User: The target is a PepSY domain-containing protein from Chloroflexota: MSPSETASQAAQAELARRLNVSAEQIQVVSIESVEWPDASLGCPQPGQMYIQVITPGYKVTLSAAGQRYEVHTDLKGRAVMCR
The starting binder is a nanobody: QVQLVESGGGPVEAGGSLRLSCAASGRPNLILVLAWFRQAPGKEREFLSVLNDLYNSISIADSVKGRFTMSRDPAKITVYLQMNGLKPEDTAVYYCAASKIYRVDGESLVEQYKDWGQGTQVTVSS

Folding the sequences together gives this model.
């Protein structure tokens, strides 16, 4: 599986868990290759320290039930939402 | 930054075949969509084919389906356009194009692609 395919599946799985829906109810709107400035994947949490290493990944925009969501990933399937 | 270099163009007689190559360098791991376009004299750039890394899929424009096929080097840094049954109307500059952004239903649009090669001339004589 390519890194982008892995990231897309991880992003959909993360959103599915958040919304308590199946992944089949989620559609990909867009994917952008991104170099995150650190391991927070662009979603730093207050009080957390992150190694300052450029982390390749993706910004995945998904839709479910007519609403859009953004999920940030690395190349290996780690997926986070900033909210 | 991605650099794209096309090669393999040239003169060919009608009915003949050519294989074009597009070599990607710089940071090719950022590419999600890689496409072939052509531009005939006095015309706008025409979409021919696209490789989509997200779905591991290739799509071919209806106008050339059955004559042109696209493929990828196993190392995924070079893509090819195999052109068979060439006609004088296939005379054009052929371009490779790439994007780091995939948008649904945008693959055939010139505006989707930020990185373009310089092109390779294909000239089909009658």
């Amino acid at each position: 599986m390519s890194p982008s395919e892995t990231a897309s599946q991880a992003a959909q799985a993360e959103l599915a868990r958040r919304l308590n829906v199946s992944a089949e109810q989620i559609q990909v709107v867009s994917i952008e290759s991104v170099e995150w400035p650190d391991a927070s994947l662009g979603c730093p949490q207050p009080g957390q320290m992150y190694i300052q290493v450029i982390t390749p990944g993706y910004k995945v925009t998904l839709s479910a039930a007519g609403q859009r969501y953004e999920v940030h990933t690395d190349l290996k399937g780690r997926a986070v939402m900033c909210r | 930054q991605v650099q794209l270099v096309e090669s393999g163009g040239g003169p060919v007689e009608a009915g003949g075949s050519l294989r074009l190559s597009c070599a990607a360098s710089g940071r090719p791991n950022l590419i999600l969509v890689l496409a072939w376009f052509r531009q005939a004299p006095g015309k706008e750039r025409e979409f021919l084919s696209v490789l989509n890394d997200l779905y591991n899929s290739i799509s071919i424009a209806d106008s050339v389906k059955g004559r042109f096929t696209m493929s990828r080097d196993p190392a995924k840094i070079t893509v090819y356009l195999q052109m068979n049954g060439l006609k004088p109307e296939d005379t054009a500059v052929y371009y490779c194009a790439a994007s780091k952004i995939y948008r649904v239903d945008g693959e055939s649009l010139v505006e989707q692609y930020k990185d373009w090669g310089q092109g390779t001339q294909v000239t089909v004589s009658s």
Where do they meet?

Expert: The site spans the target's strand residues V28 to S33, E35 and Y58, with helical S4, E5 and S8 and loop residue S2. Numbering is sequential along each chain, with no antibody scheme. All structures and binding changes here are computed, not measured.

The binder's CDR3 runs alongside a target strand, with K100, Y102 and V104 making backbone hydrogen bonds to S33, I31 and V29 respectively. CDR1 supplies R27, L30 and L32, while CDR2's D53 and L54 meet the target's S4. Each trial mutates the template, meaning the best binder so far.

User: Would L32N disrupt binding to the target?

Expert: Yes, predicted binding is severely disrupted. The CDR1 leucine rests against the target's I31 and E32. Asparagine trades that for a hydrogen bond to the target's S33, while the binder's L30 loses its own backbone bond to S33. New contacts form elsewhere, but apparently cannot replace nonpolar packing here.

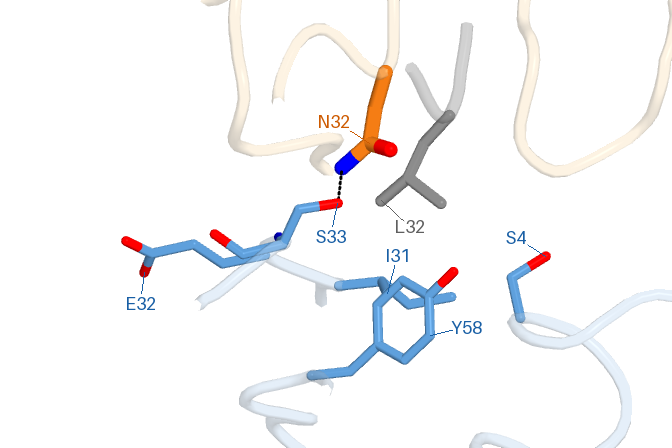
L32N near target S4, I31, E32, S33 and Y58, with the old side chain gray, the new one orange and target residues blue. Here and below, any dashes link polar atoms that lie close in one sampled model; the text counts only contacts that most of the models share.

User: How would L32I+L54N change the interaction?

Expert: It is predicted to weaken it. Isoleucine keeps the leucine's contacts and adds the target's Y58. In CDR2, N54 still lies against the target's S4 and I31, and adds hydrogen bonds to S4 and the E5 backbone. The contacts don't explain the loss, though partly burying a polar amide could be costly.

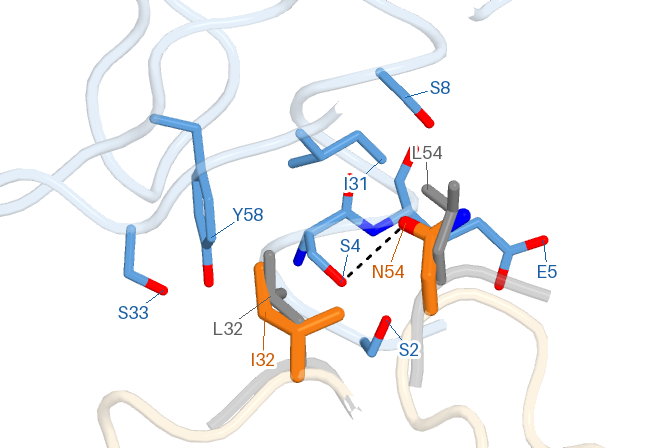
L32I+L54N with target S4, E5, I31 and Y58 among the surrounding residues.

User: Briefly: D53R+Y102W and binding?

Expert: The pair improves predicted binding and becomes the template. R53 gives up aspartate's hydrogen bond to the target's S4 and only grazes S2 and S4. W102 keeps the backbone bond to the target's I31 and lays its larger ring across V28, S30 and I31. That coverage is a plausible source of the gain, although the two mutations aren't separated.

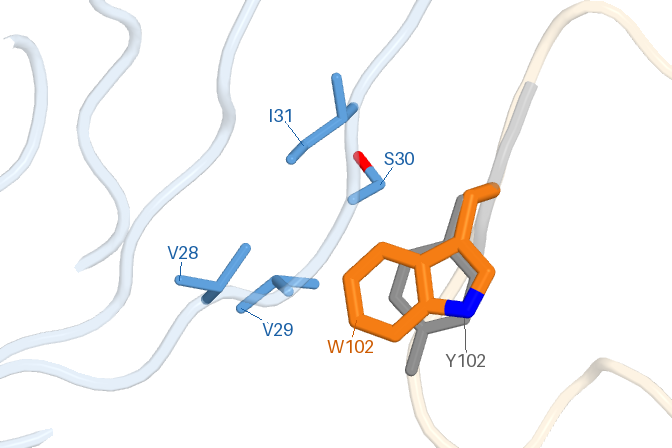
Y102W beside target V28, V29, S30 and I31.

User: Does R27W do anything to binding at all?

Expert: Yes, it weakens it in the prediction. The binder's R27 forms a salt bridge with the target's E35, whereas tryptophan finds no lasting contact. Losing the charge pair is the likely cost.

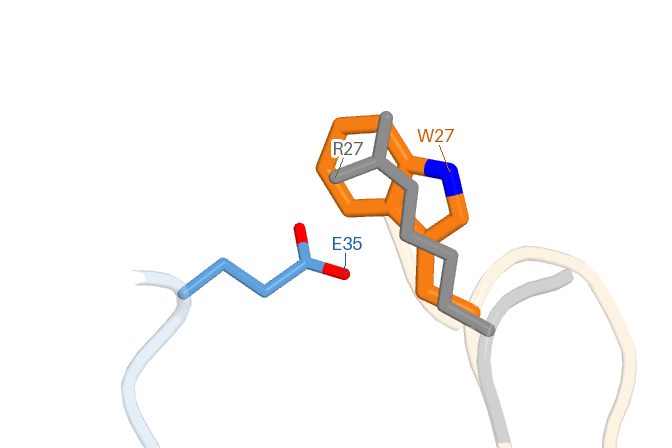
R27W and target E35.

User: True or false: K100L+W102Y binds less tightly than the template.

Expert: True, it is predicted to bind less tightly. L100 retains the backbone bond to the target's S33 and adds side-chain contact there. Y102 retains its bond to the target's I31 but loses tryptophan's coverage of V28, S30 and I31. This fits a benefit from the larger ring, though K100L may contribute to the drop.

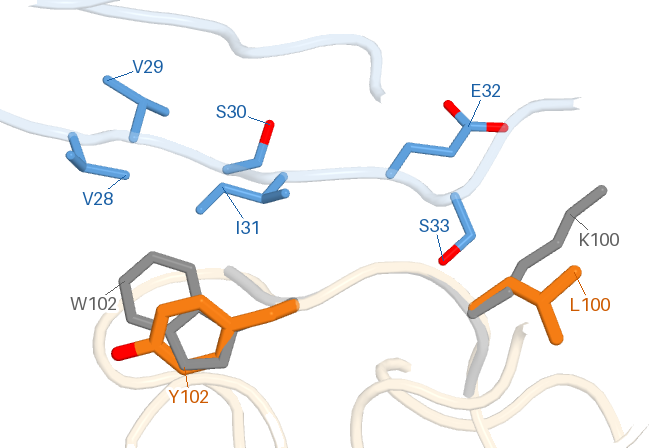
K100L+W102Y along target V28 to S33.

User: Would L30S+W102Y bind better or worse than the template?

Expert: Far worse, by prediction. The ring's packing is lost again. The binder's L30 also had a backbone bond to the target's S33 and leaned on S33 and E35, while serine merely brushes S33. The binder's L32 loses touch with the target's E32 too. The steeper fall than in the previous trial suggests that L30 helps seat CDR1.

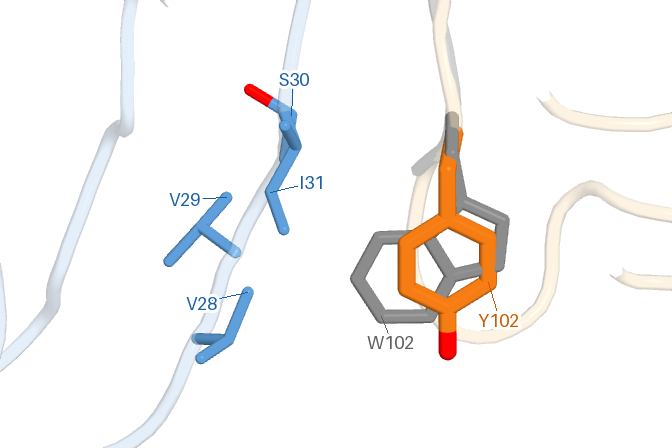
W102Y beside target V28, V29, S30 and I31.

User: Would R53E disrupt binding?

Expert: No, it enhances predicted binding, and E53 is carried forward. Both side chains only skim the target's S2 and S4, and the binder's W102 even loses its packing against the target's I31. Direct contacts don't account for this gain.

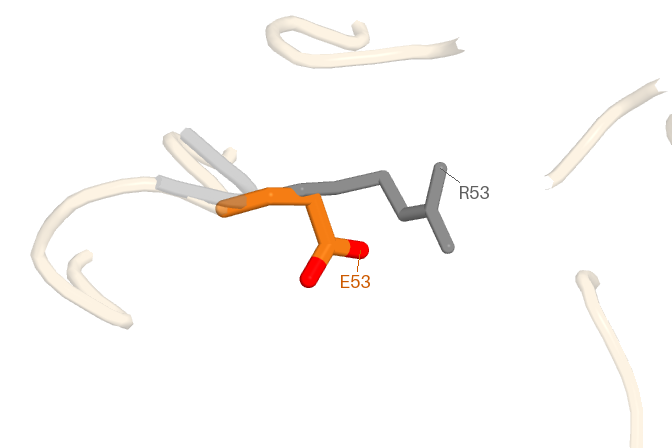
R53E, with no target residue close enough to be drawn.

User: How would K100G change the interaction?

Expert: It is expected to weaken it. Glycine makes the same backbone bond to the target's S33 as lysine, so no lost contact explains the result. Its flexibility may make this stretch of CDR3 harder to hold in a strand-like shape.

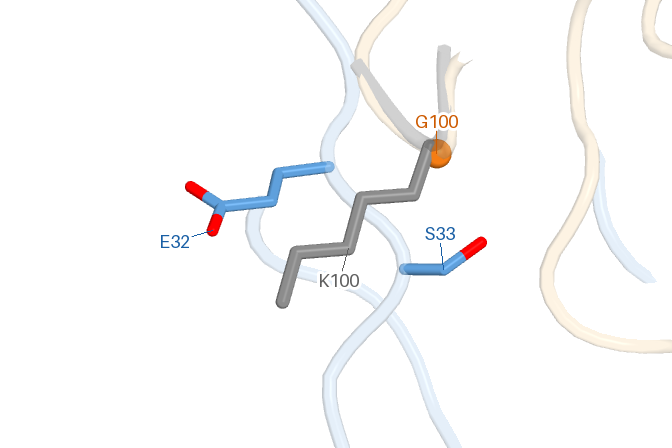
K100G near target E32 and S33.

User: Briefly: E53R+Y55F and binding?

Expert: The pair impairs predicted binding. R53 just grazes the target's S4, where glutamate grazed S2 as well. In CDR2, Y55 had no persistent contact, and phenylalanine only brushes the target's E5. Small packing gains by the binder's L30 and W102 don't rescue it. The result agrees with the earlier preference for glutamate over arginine, leaving Y55F's effect unclear.

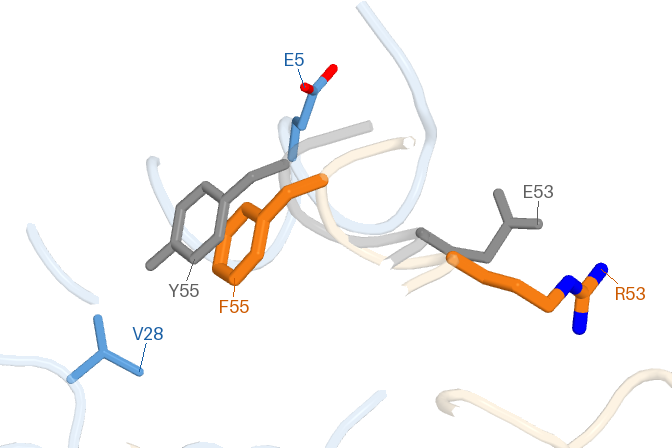
E53R+Y55F with target E5 and V28.

User: Does L54Q do anything to binding at all?

Expert: Yes, it greatly weakens computed binding. Glutamine keeps leucine's contacts with the target's S4 and I31, reaches E5, and hydrogen-bonds to S4, S8 and the E5 backbone. As with asparagine, extra bonds accompany a worse result. I infer that they don't repay the cost of stripping water from an amide next to I31.

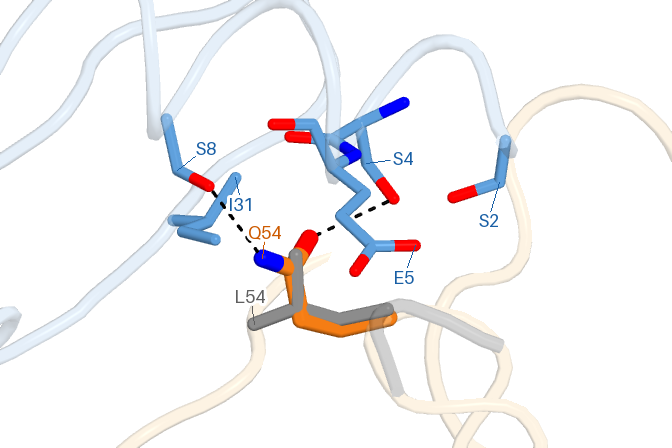
L54Q among target S2, S4, E5, S8 and I31.

User: True or false: L32F+W102F binds less tightly than the template.

Expert: True, predicted binding is far weaker. In the template, L32 meets the target's I31 and E32, and W102 covers V28 and S30 while bonding to I31. The variant has no reliably modelled placement, so its contacts are unknown. Crowding at binder position 32 or a smaller ring at 102 could be responsible.

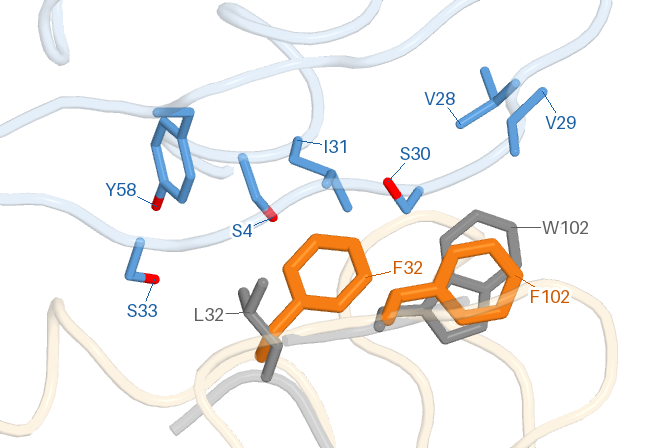
L32F+W102F with target V28 to I31, S4, S33 and Y58.

User: Would L54P+I101V bind better or worse than the template?

Expert: Better, by prediction, so both mutations join the template. P54 keeps leucine's contacts with the target's S4 and I31, and V101 keeps isoleucine's with E32. The binder's L32 now reaches the target's Y58, and W102 regains its packing against I31. Smaller nonpolar residues may let the loops settle closer, and proline may stiffen CDR2, but neither mutation can be credited alone.

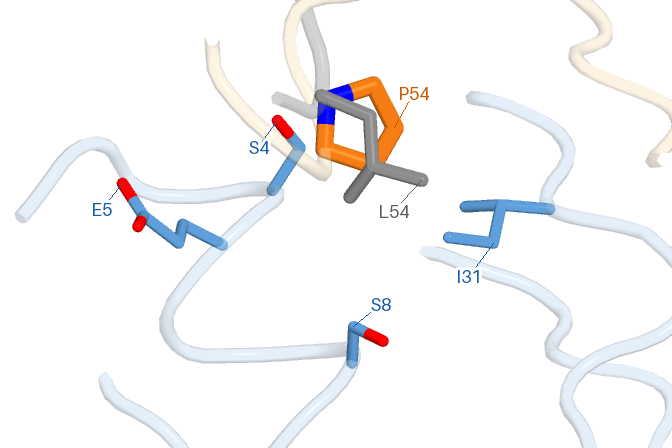
L54P near target S4, E5, S8 and I31.

User: Would P54V+Y55T disrupt binding?

Expert: Yes, predicted binding drops. Valine keeps the target's I31 but loses S4, and threonine gives up tyrosine's light touch on S8 and V28. The binder's V104 gains contact with the target's V28, but W102 loses V28 and S30. CDR2 may therefore influence how CDR3 sits.

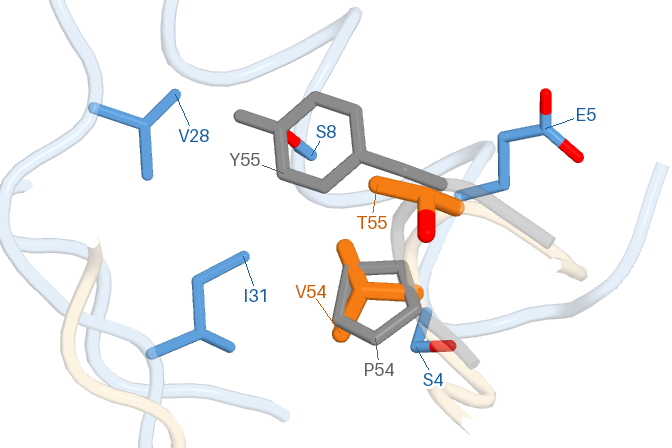
P54V+Y55T with target S4, E5, S8, V28 and I31.

User: How would G106R change the interaction?

Expert: It likely wouldn't change it: predicted binding is about equal, and the template stays. Neither glycine nor arginine at this CDR3 position makes lasting contact with the target, so the added charge seems to have no partner.

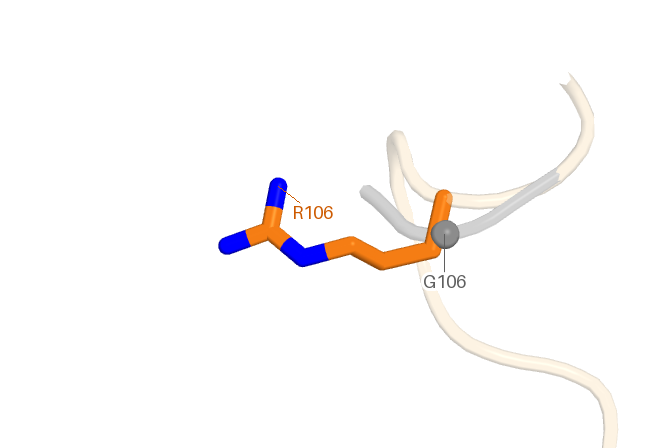
G106R, with no target residue near enough to be drawn.

User: Briefly: E53A+V101Y and binding?

Expert: The pair sharply impairs predicted binding. A53 grazes the target's S2 and S4 as glutamate did, plus E5, and Y101 touches the target's E32 as valine did. These contacts don't explain the drop. An aromatic ring may be too bulky at 101, but this trial can't divide the effect.

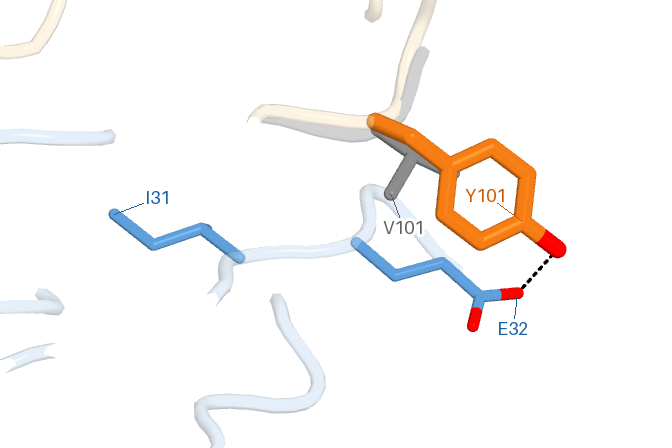
V101Y beside target I31 and E32.

User: Does L32M+V101M do anything to binding at all?

Expert: Yes, the prediction is weaker binding. The binder's M32 keeps the target's Y58 but exchanges I31 and E32 for S4. M101 keeps the target's E32 and adds S30. Both remain nonpolar, so shape may matter, with long, flexible chains fitting less well than leucine and valine.

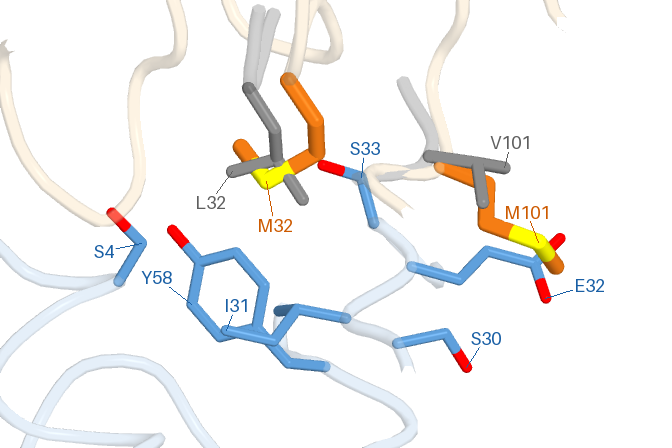
L32M+V101M with target S4, S30 to S33 and Y58.

User: True or false: E53A+K100R binds less tightly than the template.

Expert: False; predicted binding is roughly equal, and the template is unchanged. A53 skims the target's S2 and S4 like glutamate, and R100 preserves lysine's backbone bond to S33. Unless their effects cancel, both are tolerated, which points to V101Y as the main cause of the earlier large loss with E53A.

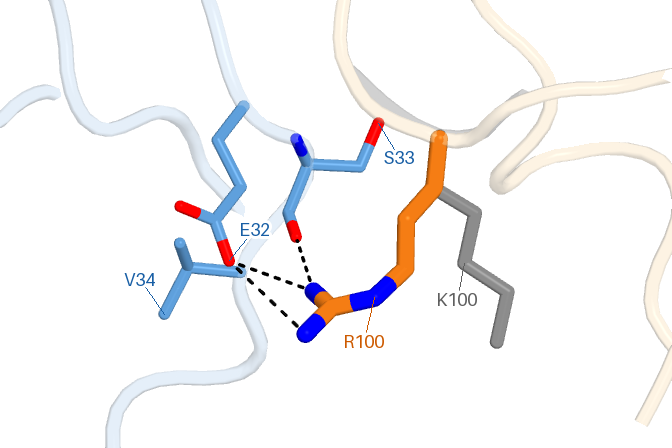
K100R near target E32, S33 and V34.

User: Would L30D+L32F bind better or worse than the template?

Expert: Much worse, by prediction. The template's L30 bonds to and rests against the target's S33, while L32 fits against I31, E32 and Y58. As in the other trial with F32, no dependable bound arrangement emerges, so new contacts can't be described. The ring may not fit, and aspartate may be repelled by the target's nearby glutamates.

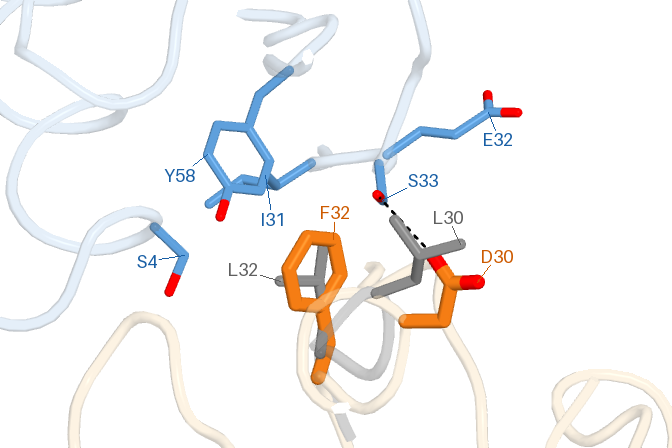
L30D+L32F with target S4, I31, E32, S33 and Y58.

User: Which design is best overall, and what does this target want?

Expert: The best carries D53E+L54P+I101V+Y102W: QVQLVESGGGPVEAGGSLRLSCAASGRPNLILVLAWFRQAPGKEREFLSVLNEPYNSISIADSVKGRFTMSRDPAKITVYLQMNGLKPEDTAVYYCAASKVWRVDGESLVEQYKDWGQGTQVTVSS
It is predicted to bind far better than the start, with a confidently modelled interface.

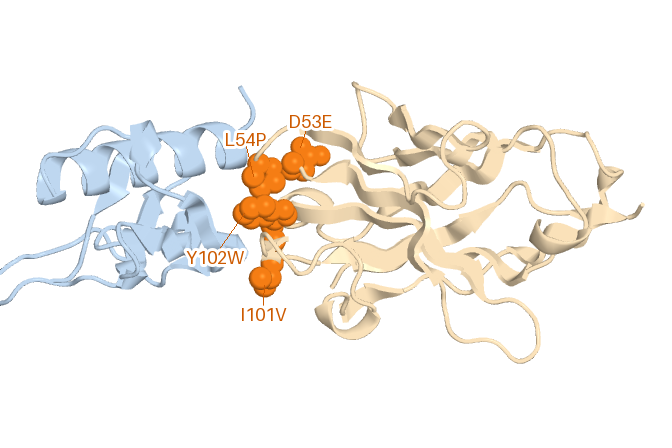
The final complex, with the target pale blue, the binder pale orange and side chains that differ from the start as orange spheres.

The predictions favor keeping CDR3's backbone bonds from binder positions 100, 102 and 104 to the target's S33, I31 and V29. Along that stretch they favor lysine or arginine at 100, compact valine at 101 and tryptophan at 102, covering the target's V28, S30 and I31.

In CDR1, they favor R27 paired with the target's E35, L30 against S33, and L32 against I31, E32 and Y58. In CDR2, they favor nonpolar proline at 54 against the target's S4 and I31, and glutamate over arginine at 53, where alanine also seems tolerated.

They argue against amides at binder positions 32 and 54, even with new hydrogen bonds, and against glycine at 100 or losing R27's charge. With less certainty, because the mutations came in pairs, they also disfavor aromatic rings at 32 or 101, smaller rings at 102 and small polar residues at 30.